Mutating an antibody against Exosporium protein C

The target was Exosporium protein C from Bacillales: MATLVTGPIENNISGGSRPTQQVSIQIVNSDPTNTSTVLIQGYVLNRTRALYVLQSVSLNPGQVFSQMYFADLNGFEFVFTTSGTAANSTEVSVWGKSSSGQLVTAHRIVLHELTTTAT

The starting antibody Fv, with its heavy and light chains each numbered sequentially, was: VH: QVQLVQSGAEVRKPGASVTVSCKTSGYITVESRVVWVRQAPGQGLEWMGVIFLGPPSTYFAQKFKGRVTLTRDTSTSTVFMELSSLRSDDTAIYYCARPPSDDDEEYEGNALAFWGQGTLVTVSS VL: DIVMTQSPLSLPVTPGEAASISCRSSQSLLYSDGNNYLDWYLQKPGQSPQLLIYLASNRFTGVPHRFSGSGSGTEFTLKISRVEAEDVGVYYCMQSLLVPTFGQGTKVEIK

Predicted starting complex, target first:
Amino acid sequence: MATLVTGPIENNISGGSRPTQQVSIQIVNSDPTNTSTVLIQGYVLNRTRALYVLQSVSLNPGQVFSQMYFADLNGFEFVFTTSGTAANSTEVSVWGKSSSGQLVTAHRIVLHELTTTAT
Amino acid sequence: QVQLVQSGAEVRKPGASVTVSCKTSGYITVESRVVWVRQAPGQGLEWMGVIFLGPPSTYFAQKFKGRVTLTRDTSTSTVFMELSSLRSDDTAIYYCARPPSDDDEEYEGNALAFWGQGTLVTVSS
Amino acid sequence: DIVMTQSPLSLPVTPGEAASISCRSSQSLLYSDGNNYLDWYLQKPGQSPQLLIYLASNRFTGVPHRFSGSGSGTEFTLKISRVEAEDVGVYYCMQSLLVPTFGQGTKVEIK
């Protein structure tokens, strides 16, 4: 079991709109035989941190999960808790998308940039 | 001011289902949500699940997964909690609760500032 | 899940005395914004829970100043400087850093 965090992502209005309008979450279970479960928590960041996304996903061997979440927010953070036998073979990435569907380069977080929260 | 008004007490037999409603008022933001908490007689508070009122989504504590369904009716500003396959140990008071919205300058965070009056569900043979 | 452990579970008090309730979490509730995501509730007999303290130390609107919250990380305390008869009931801590969880409750009674 591991908890991976993006940390706080700044997304204030610039040029009339926020750069990121949606966040694309990509998850893959690369284990050849075992399953994993990922708890997805999304937080809006205003004066404090408030939960706005809460979803649990089970992934079969080799399964890919892709989901878009609303992110027209001044700040946000995503937290992923992986569990199950294939937890160590389950990878997560986060991608900011503009209103036109273009990638927002500054709001890309791949596995090696996610912070592991350990006890 | 946010108010949460719940439906009245229910009596059910084991194996049946029950639905508790929670009518809520107030402004809806992306973070707006209704949390369900129950309390068995003489016991503590137990977090059951949440339904988000902005982008729709639900999540349930593992203990209740597969037996609890949360839905909403936006035209009446009402959320519904259905608990199926009832057992005698589901006898409890069921509460709906909400944290404050972002436009409330007096308090912050995820704290459950607004609570319904509670709905007693009794499961007996 | 983050486990919340309260002590004591039962607290008989004499009116006018101070009271102290502890709450410990299985992992830190301190977030990078400097806040501890720990709240305190009171459930008076026959009533719904009511919010007392949010973010470890902030009194909710209308809560008397005799209530104070303190602590950081994994250990938190609710203090009542001079207990009054209306303060009887069950006190709960709840963490909201992750999926929320409650402590077991502390029953405060007048002895």

All structures and binding effects described here were predicted by computation, and none was measured.

The first trial, heavy E108D, shortened a CDR-H3 glutamate that rested against target T48. Predicted binding was stronger, and this became the best design so far. The aspartate only grazed T48, and heavy G109 lost its backbone hydrogen bond to that residue, so the contacts did not explain the gain.

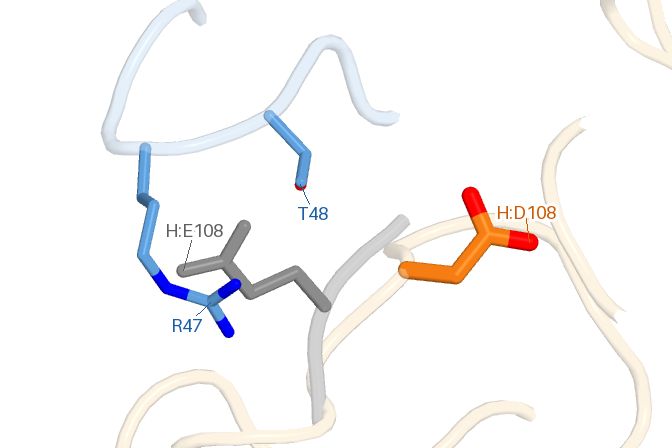
Heavy E108D beside target R47 and T48, with the old side chain in gray, the new one in orange and target residues in blue. Here and below, any dashes link polar atoms that lie close in one sampled model; the text goes by what most predictions agree on, which may be fewer bonds.

Heavy F52I replaced a CDR-H2 phenylalanine that lay against target L51, Y52 and L54. The mutation was predicted to weaken binding greatly and was dropped. The antibody could no longer be placed reliably on the target. Isoleucine is also hydrophobic, so the patch probably depended on the ring's broad, flat shape.

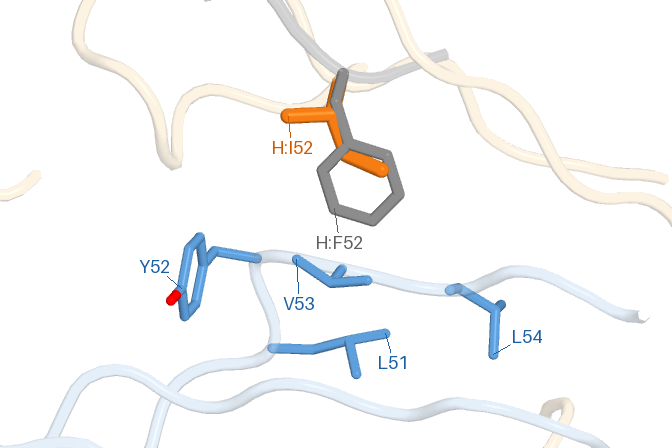
Heavy F52I, laid onto the earlier design's pose, with target L51, Y52, V53 and L54.

Heavy D102S removed a negative charge from a CDR-H3 position that had no consistent target contact. Predicted binding was about the same, and the aspartate stayed. The serine just brushed target N46, suggesting that neither side chain contributed much here.

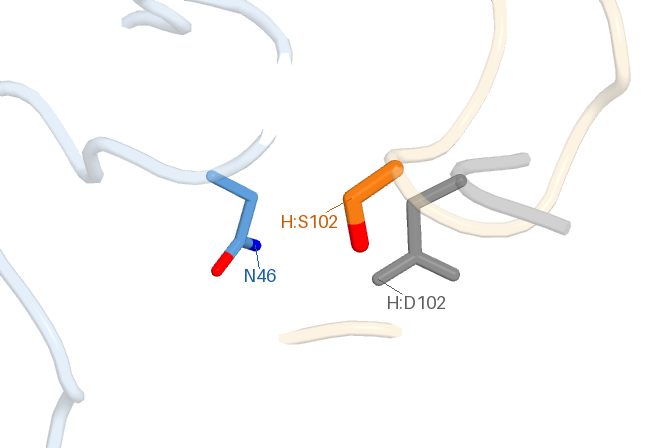
Heavy D102S with target N46.

Next, heavy D104Y put an aromatic ring where an aspartate had a backbone hydrogen bond with target R47. This was expected to hurt binding and was not kept. The tyrosine leaned on target N46 instead, which may have been poor compensation for losing the bond and a negative charge near the arginine.

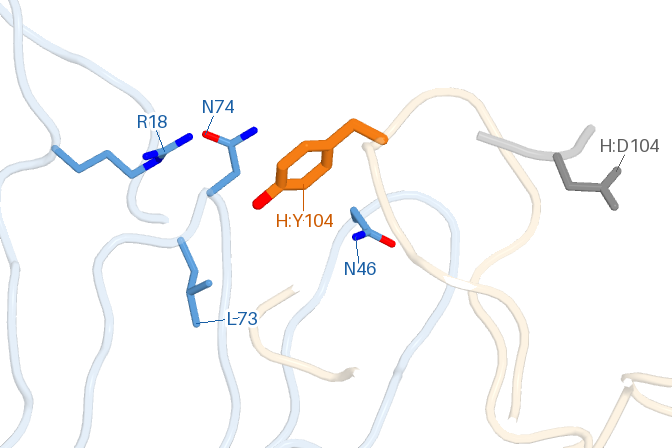
Heavy D104Y, with the old binder laid onto the new pose, near target R18, N46, L73 and N74.

Heavy E105D trimmed the neighboring glutamate, which also shared a backbone hydrogen bond with target R47. Predicted binding hardly changed, so the best design so far stood. The aspartate sat against R47 without that bond, and keeping an acid nearby was perhaps enough.

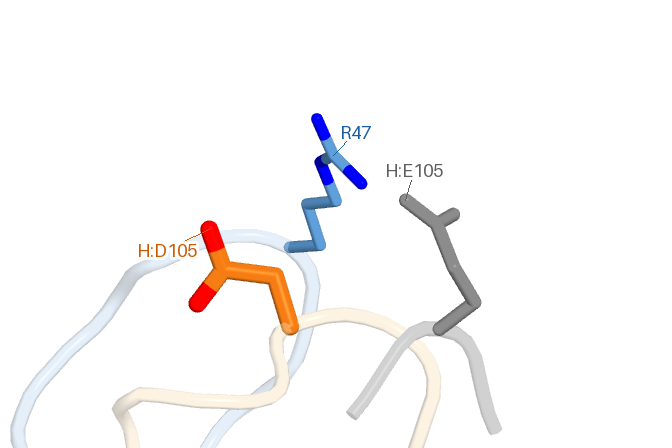
Heavy E105D and target R47, with the old binder laid onto the new pose.

Heavy Y107P introduced proline at another position linked to target R47 by a backbone hydrogen bond. It was predicted to destabilize the complex and was set aside. The proline made no lasting contact, although heavy D108 settled against target T48. Proline restricts the backbone and lacks an amide hydrogen, either of which could have disturbed the loop's fit.

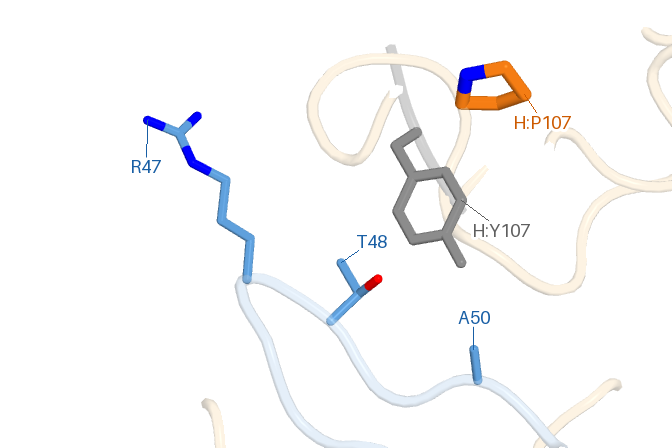
Heavy Y107P near target R47, T48 and A50.

Heavy F52Y added a hydroxyl to the ring that contacted target L51, Y52 and L54. Predicted binding was much weaker, and phenylalanine was retained. No dependable arrangement of the complex emerged. Together with the isoleucine result, this suggested a snug nonpolar site that suited a ring but could not accommodate a polar tip.

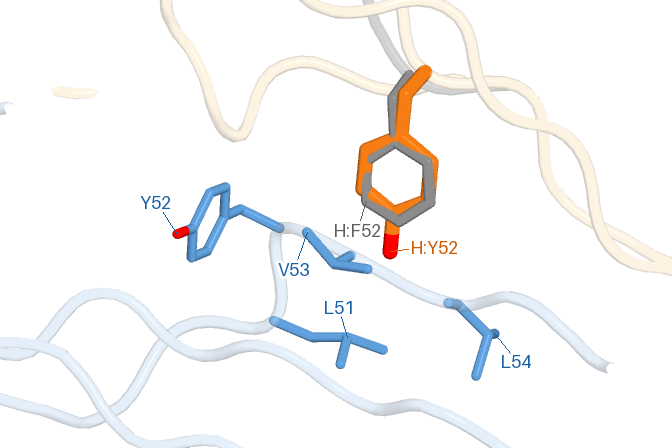
Heavy F52Y with target L51, Y52, V53 and L54.

In CDR-L1, light Y31E replaced a tyrosine that lay against target R49 and E77 and hydrogen-bonded to the latter. The mutation was expected to hurt binding badly and was discarded. The binding position became uncertain. Glutamate might have paired with R49, but it removed the ring and probably put like charges together at E77.

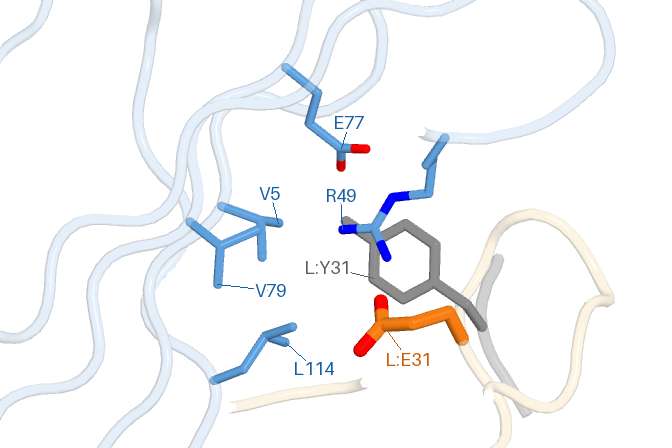
Light Y31E among target V5, R49, E77, V79 and L114.

Light L98G removed a CDR-L3 side chain that only skimmed target Q41. It was predicted to strengthen binding, and it joined heavy E108D in the best design so far. Glycine made similarly faint contact with Q41, while light Y31 gained a hydrogen bond to target R49. Less bulk or a freer backbone may have let the light chain loops settle better.

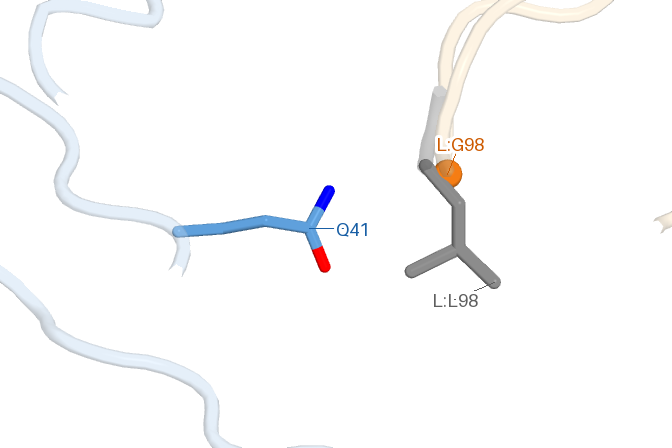
Light L98G beside target Q41.

Heavy R33E reversed the charge of a CDR-H1 arginine that hydrogen-bonded to the backbone of target L51. This was predicted to destabilize the complex severely, so arginine stayed. The variant had no trustworthy docked structure. A likely reason was that arginine can donate a hydrogen bond to a backbone carbonyl, which the shorter, negatively charged glutamate cannot.

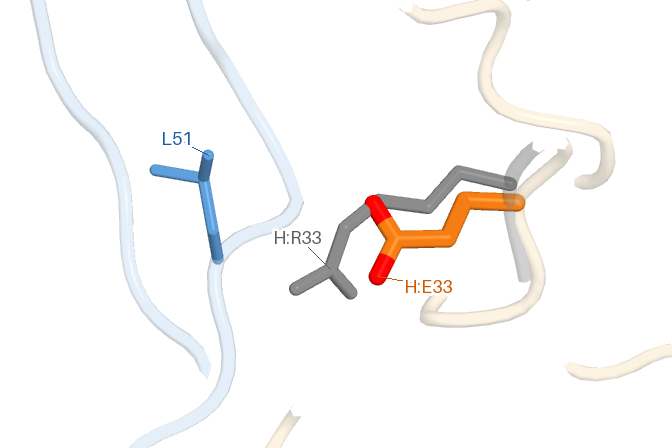
Heavy R33E with target L51.

The next trial combined heavy Y59I + heavy D104E + light Y37H. Heavy Y59 had spanned target L39, L54, Q55 and S56, while heavy D104 and light Y37 lightly touched target R47 and R49, respectively. Predicted binding was far weaker, and none of the mutations was kept.

The antibody shifted, bringing heavy I59 onto target Y52, V53 and L54 and leaving the other two new residues without regular contacts. Heavy V30 left target V44, Y52 and F70 for N46, heavy E31 hydrogen-bonded to target T48, and heavy F52 reached target A50. Losing the broad ring at heavy position 59 might have encouraged the slide, but no mutation was tested separately.

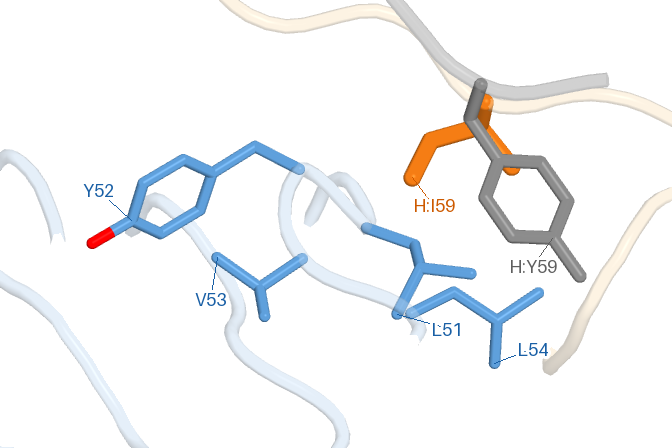
Heavy Y59I, with the old binder laid onto the new pose, beside target L51, Y52, V53 and L54.

Heavy D108Q put a longer, neutral amide in place of the aspartate, which at this stage grazed target T48 and R49. It was predicted to weaken binding sharply and was rejected. Glutamine found no steady partner. Light V99 gained contact with target L54, but light L97 lost a backbone hydrogen bond to target Q41, so the cost may have arisen partly elsewhere in the interface.

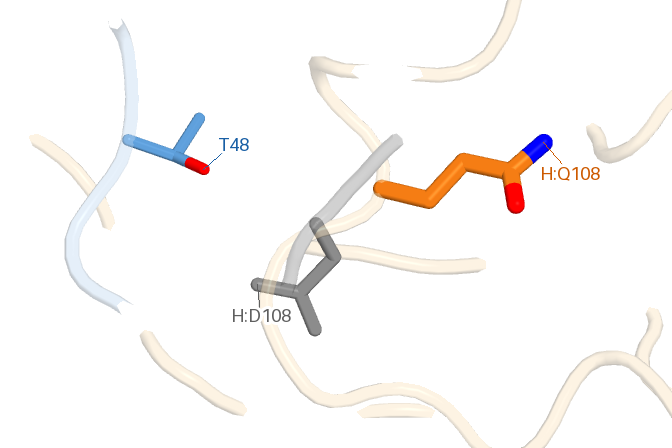
Heavy D108Q near target T48.

Heavy D108E exchanged that same aspartate, at the edge of target T48 and R49, for the original glutamate. Predicted binding was much weaker, leaving the best design so far unchanged. Yet the glutamate contacted target R47 and T48 and formed a salt bridge with R47. Light Y37 also gained a hydrogen bond to the backbone of target R49, and light V99 met target L54. Hydrogen bonds from light Y31 to target R49 and from light L97 to target Q41 disappeared, and those losses may have outweighed the gains.

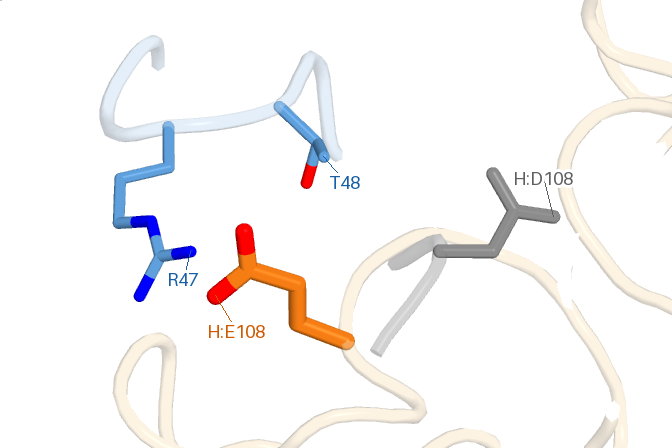
Heavy D108E with target R47 and T48.

In CDR-H2, heavy V50K replaced a valine in marginal contact with target L54. The mutation was expected to hurt binding greatly and went no further. The modelled placement was unreliable, plausibly because a long, charged side chain fitted poorly beside this hydrophobic patch.

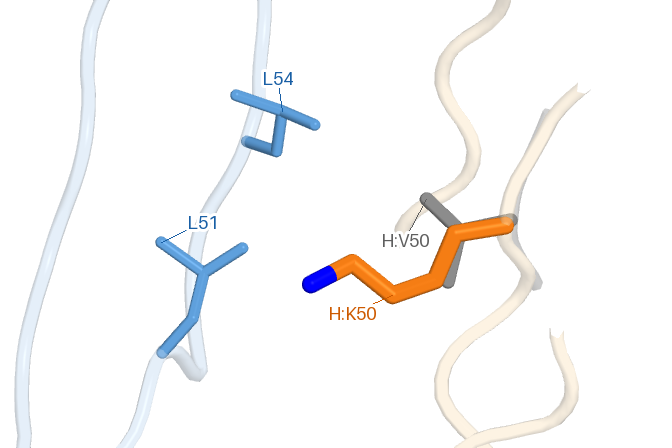
Heavy V50K, laid onto the earlier design's pose, near target L51 and L54.

Another trial made heavy D102S + heavy D108R + light F60Y. By then heavy D102 had a backbone hydrogen bond with target R47, heavy D108 brushed target T48 and R49, and light F60 had no persistent contact. The set was predicted to destabilize the complex greatly and was dropped. No clear binding geometry remained. An added arginine near target R47 and R49 could have been repelled, though its effect was not isolated.

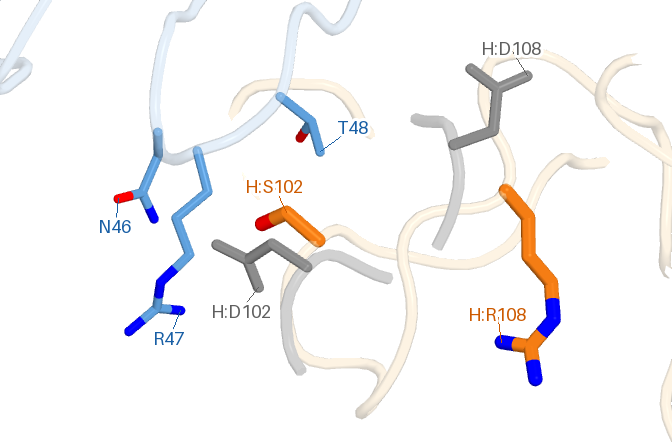
Heavy D102S + heavy D108R with target N46, R47 and T48.

Heavy D102S + heavy D108E + light S32R changed the same two aspartates, one bonded to target R47 and the other skimming T48 and R49, along with a CDR-L1 serine that had no regular target partner. Predicted binding was far stronger, and all three mutations entered the best design so far.

Heavy S102 made no stable contact, heavy E108 just reached target R49, and light R32 lay against target V5. Arginine's long hydrocarbon stem can cover a nonpolar residue, so it may have extended the interface. However, light S32R was never tried alone. Since heavy D102S had been neutral earlier and heavy D108E alone very unfavorable, the gain could be assigned only to the combination.

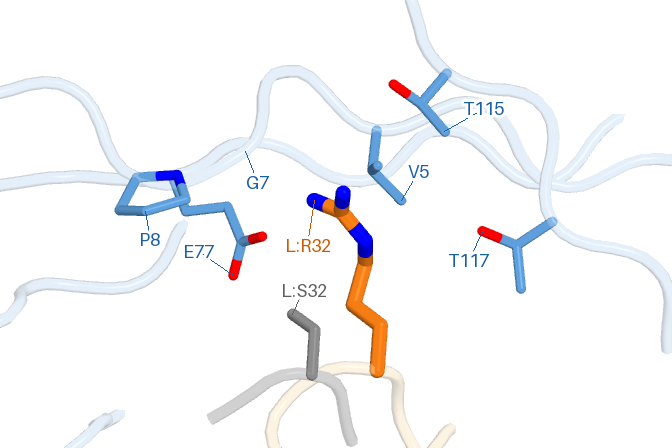
Light S32R among target V5, G7, P8, E77, T115 and T117.

Heavy R33G + heavy E106D + light Y37E came next. Heavy R33 had rested on target L51 and bonded to its backbone, heavy E106 had grazed target R47, and light Y37 had hydrogen-bonded to target R49. The combination was predicted to weaken binding and was not adopted. Light E37 formed a salt bridge with target R49 and heavy Y107 gained contact with target A50, but heavy G33 and D106 had no steady partners, and light Y31 lost target V5. Removing the arginine's hold on L51 was a plausible cause, though not separable from the other changes.

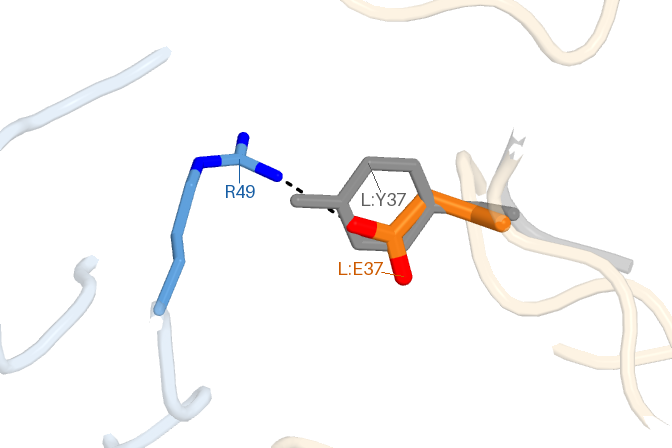
Light Y37E beside target R49.

The best design overall came from the heavy D102S + heavy D108E + light S32R trial, and its predicted binding was far stronger than the starting antibody's. With heavy position 108 back at glutamate, its net mutations were heavy D102S + light S32R + light L98G.

Its sequence was: VH: QVQLVQSGAEVRKPGASVTVSCKTSGYITVESRVVWVRQAPGQGLEWMGVIFLGPPSTYFAQKFKGRVTLTRDTSTSTVFMELSSLRSDDTAIYYCARPPSSDDEEYEGNALAFWGQGTLVTVSS VL: DIVMTQSPLSLPVTPGEAASISCRSSQSLLYRDGNNYLDWYLQKPGQSPQLLIYLASNRFTGVPHRFSGSGSGTEFTLKISRVEAEDVGVYYCMQSLGVPTFGQGTKVEIK

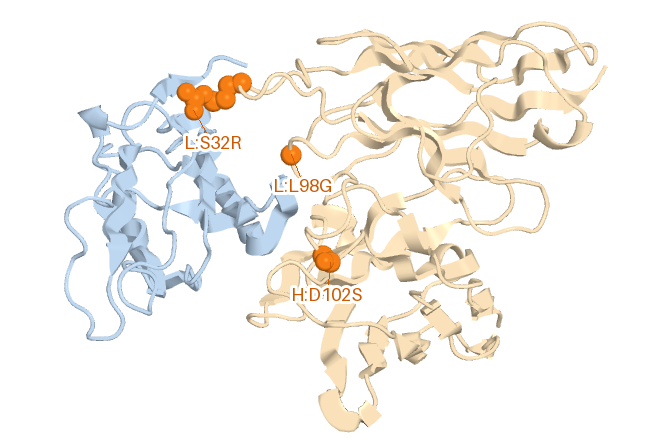
The whole final complex, with the target in pale blue, the binder in pale orange and the side chains that differ from the start as orange spheres.

For this target, the predictions favored closely fitted hydrophobic contacts supported by hydrogen bonds. Heavy position 52 needed phenylalanine over target L51, Y52 and L54, since neither isoleucine nor tyrosine could stand in. Heavy Y59 spread a broad ring across target L39 and L54 to S56, and the small nonpolar heavy V30 and P55, never varied, covered target F70. Heavy R33 and the untested heavy N110 supplied hydrogen-bonding side chains for the target backbone at L51 and, for N110, R49.

On the light chain, the predictions favored tyrosine at position 31 against target V5, R49 and E77, and glycine at 98, beside the backbone bond from light L97 to target Q41. The preferred combination also kept light Y37 bonded to target R49 and placed light R32 on target V5.

The predictions argued against lysine at heavy 50, glutamate at heavy 33 or light 31, tyrosine at heavy 104 and proline at heavy 107. They favored an acid at heavy 108, but which one depended on the accompanying mutations, and a new salt bridge to target R47 or R49 was no guarantee of stronger predicted binding.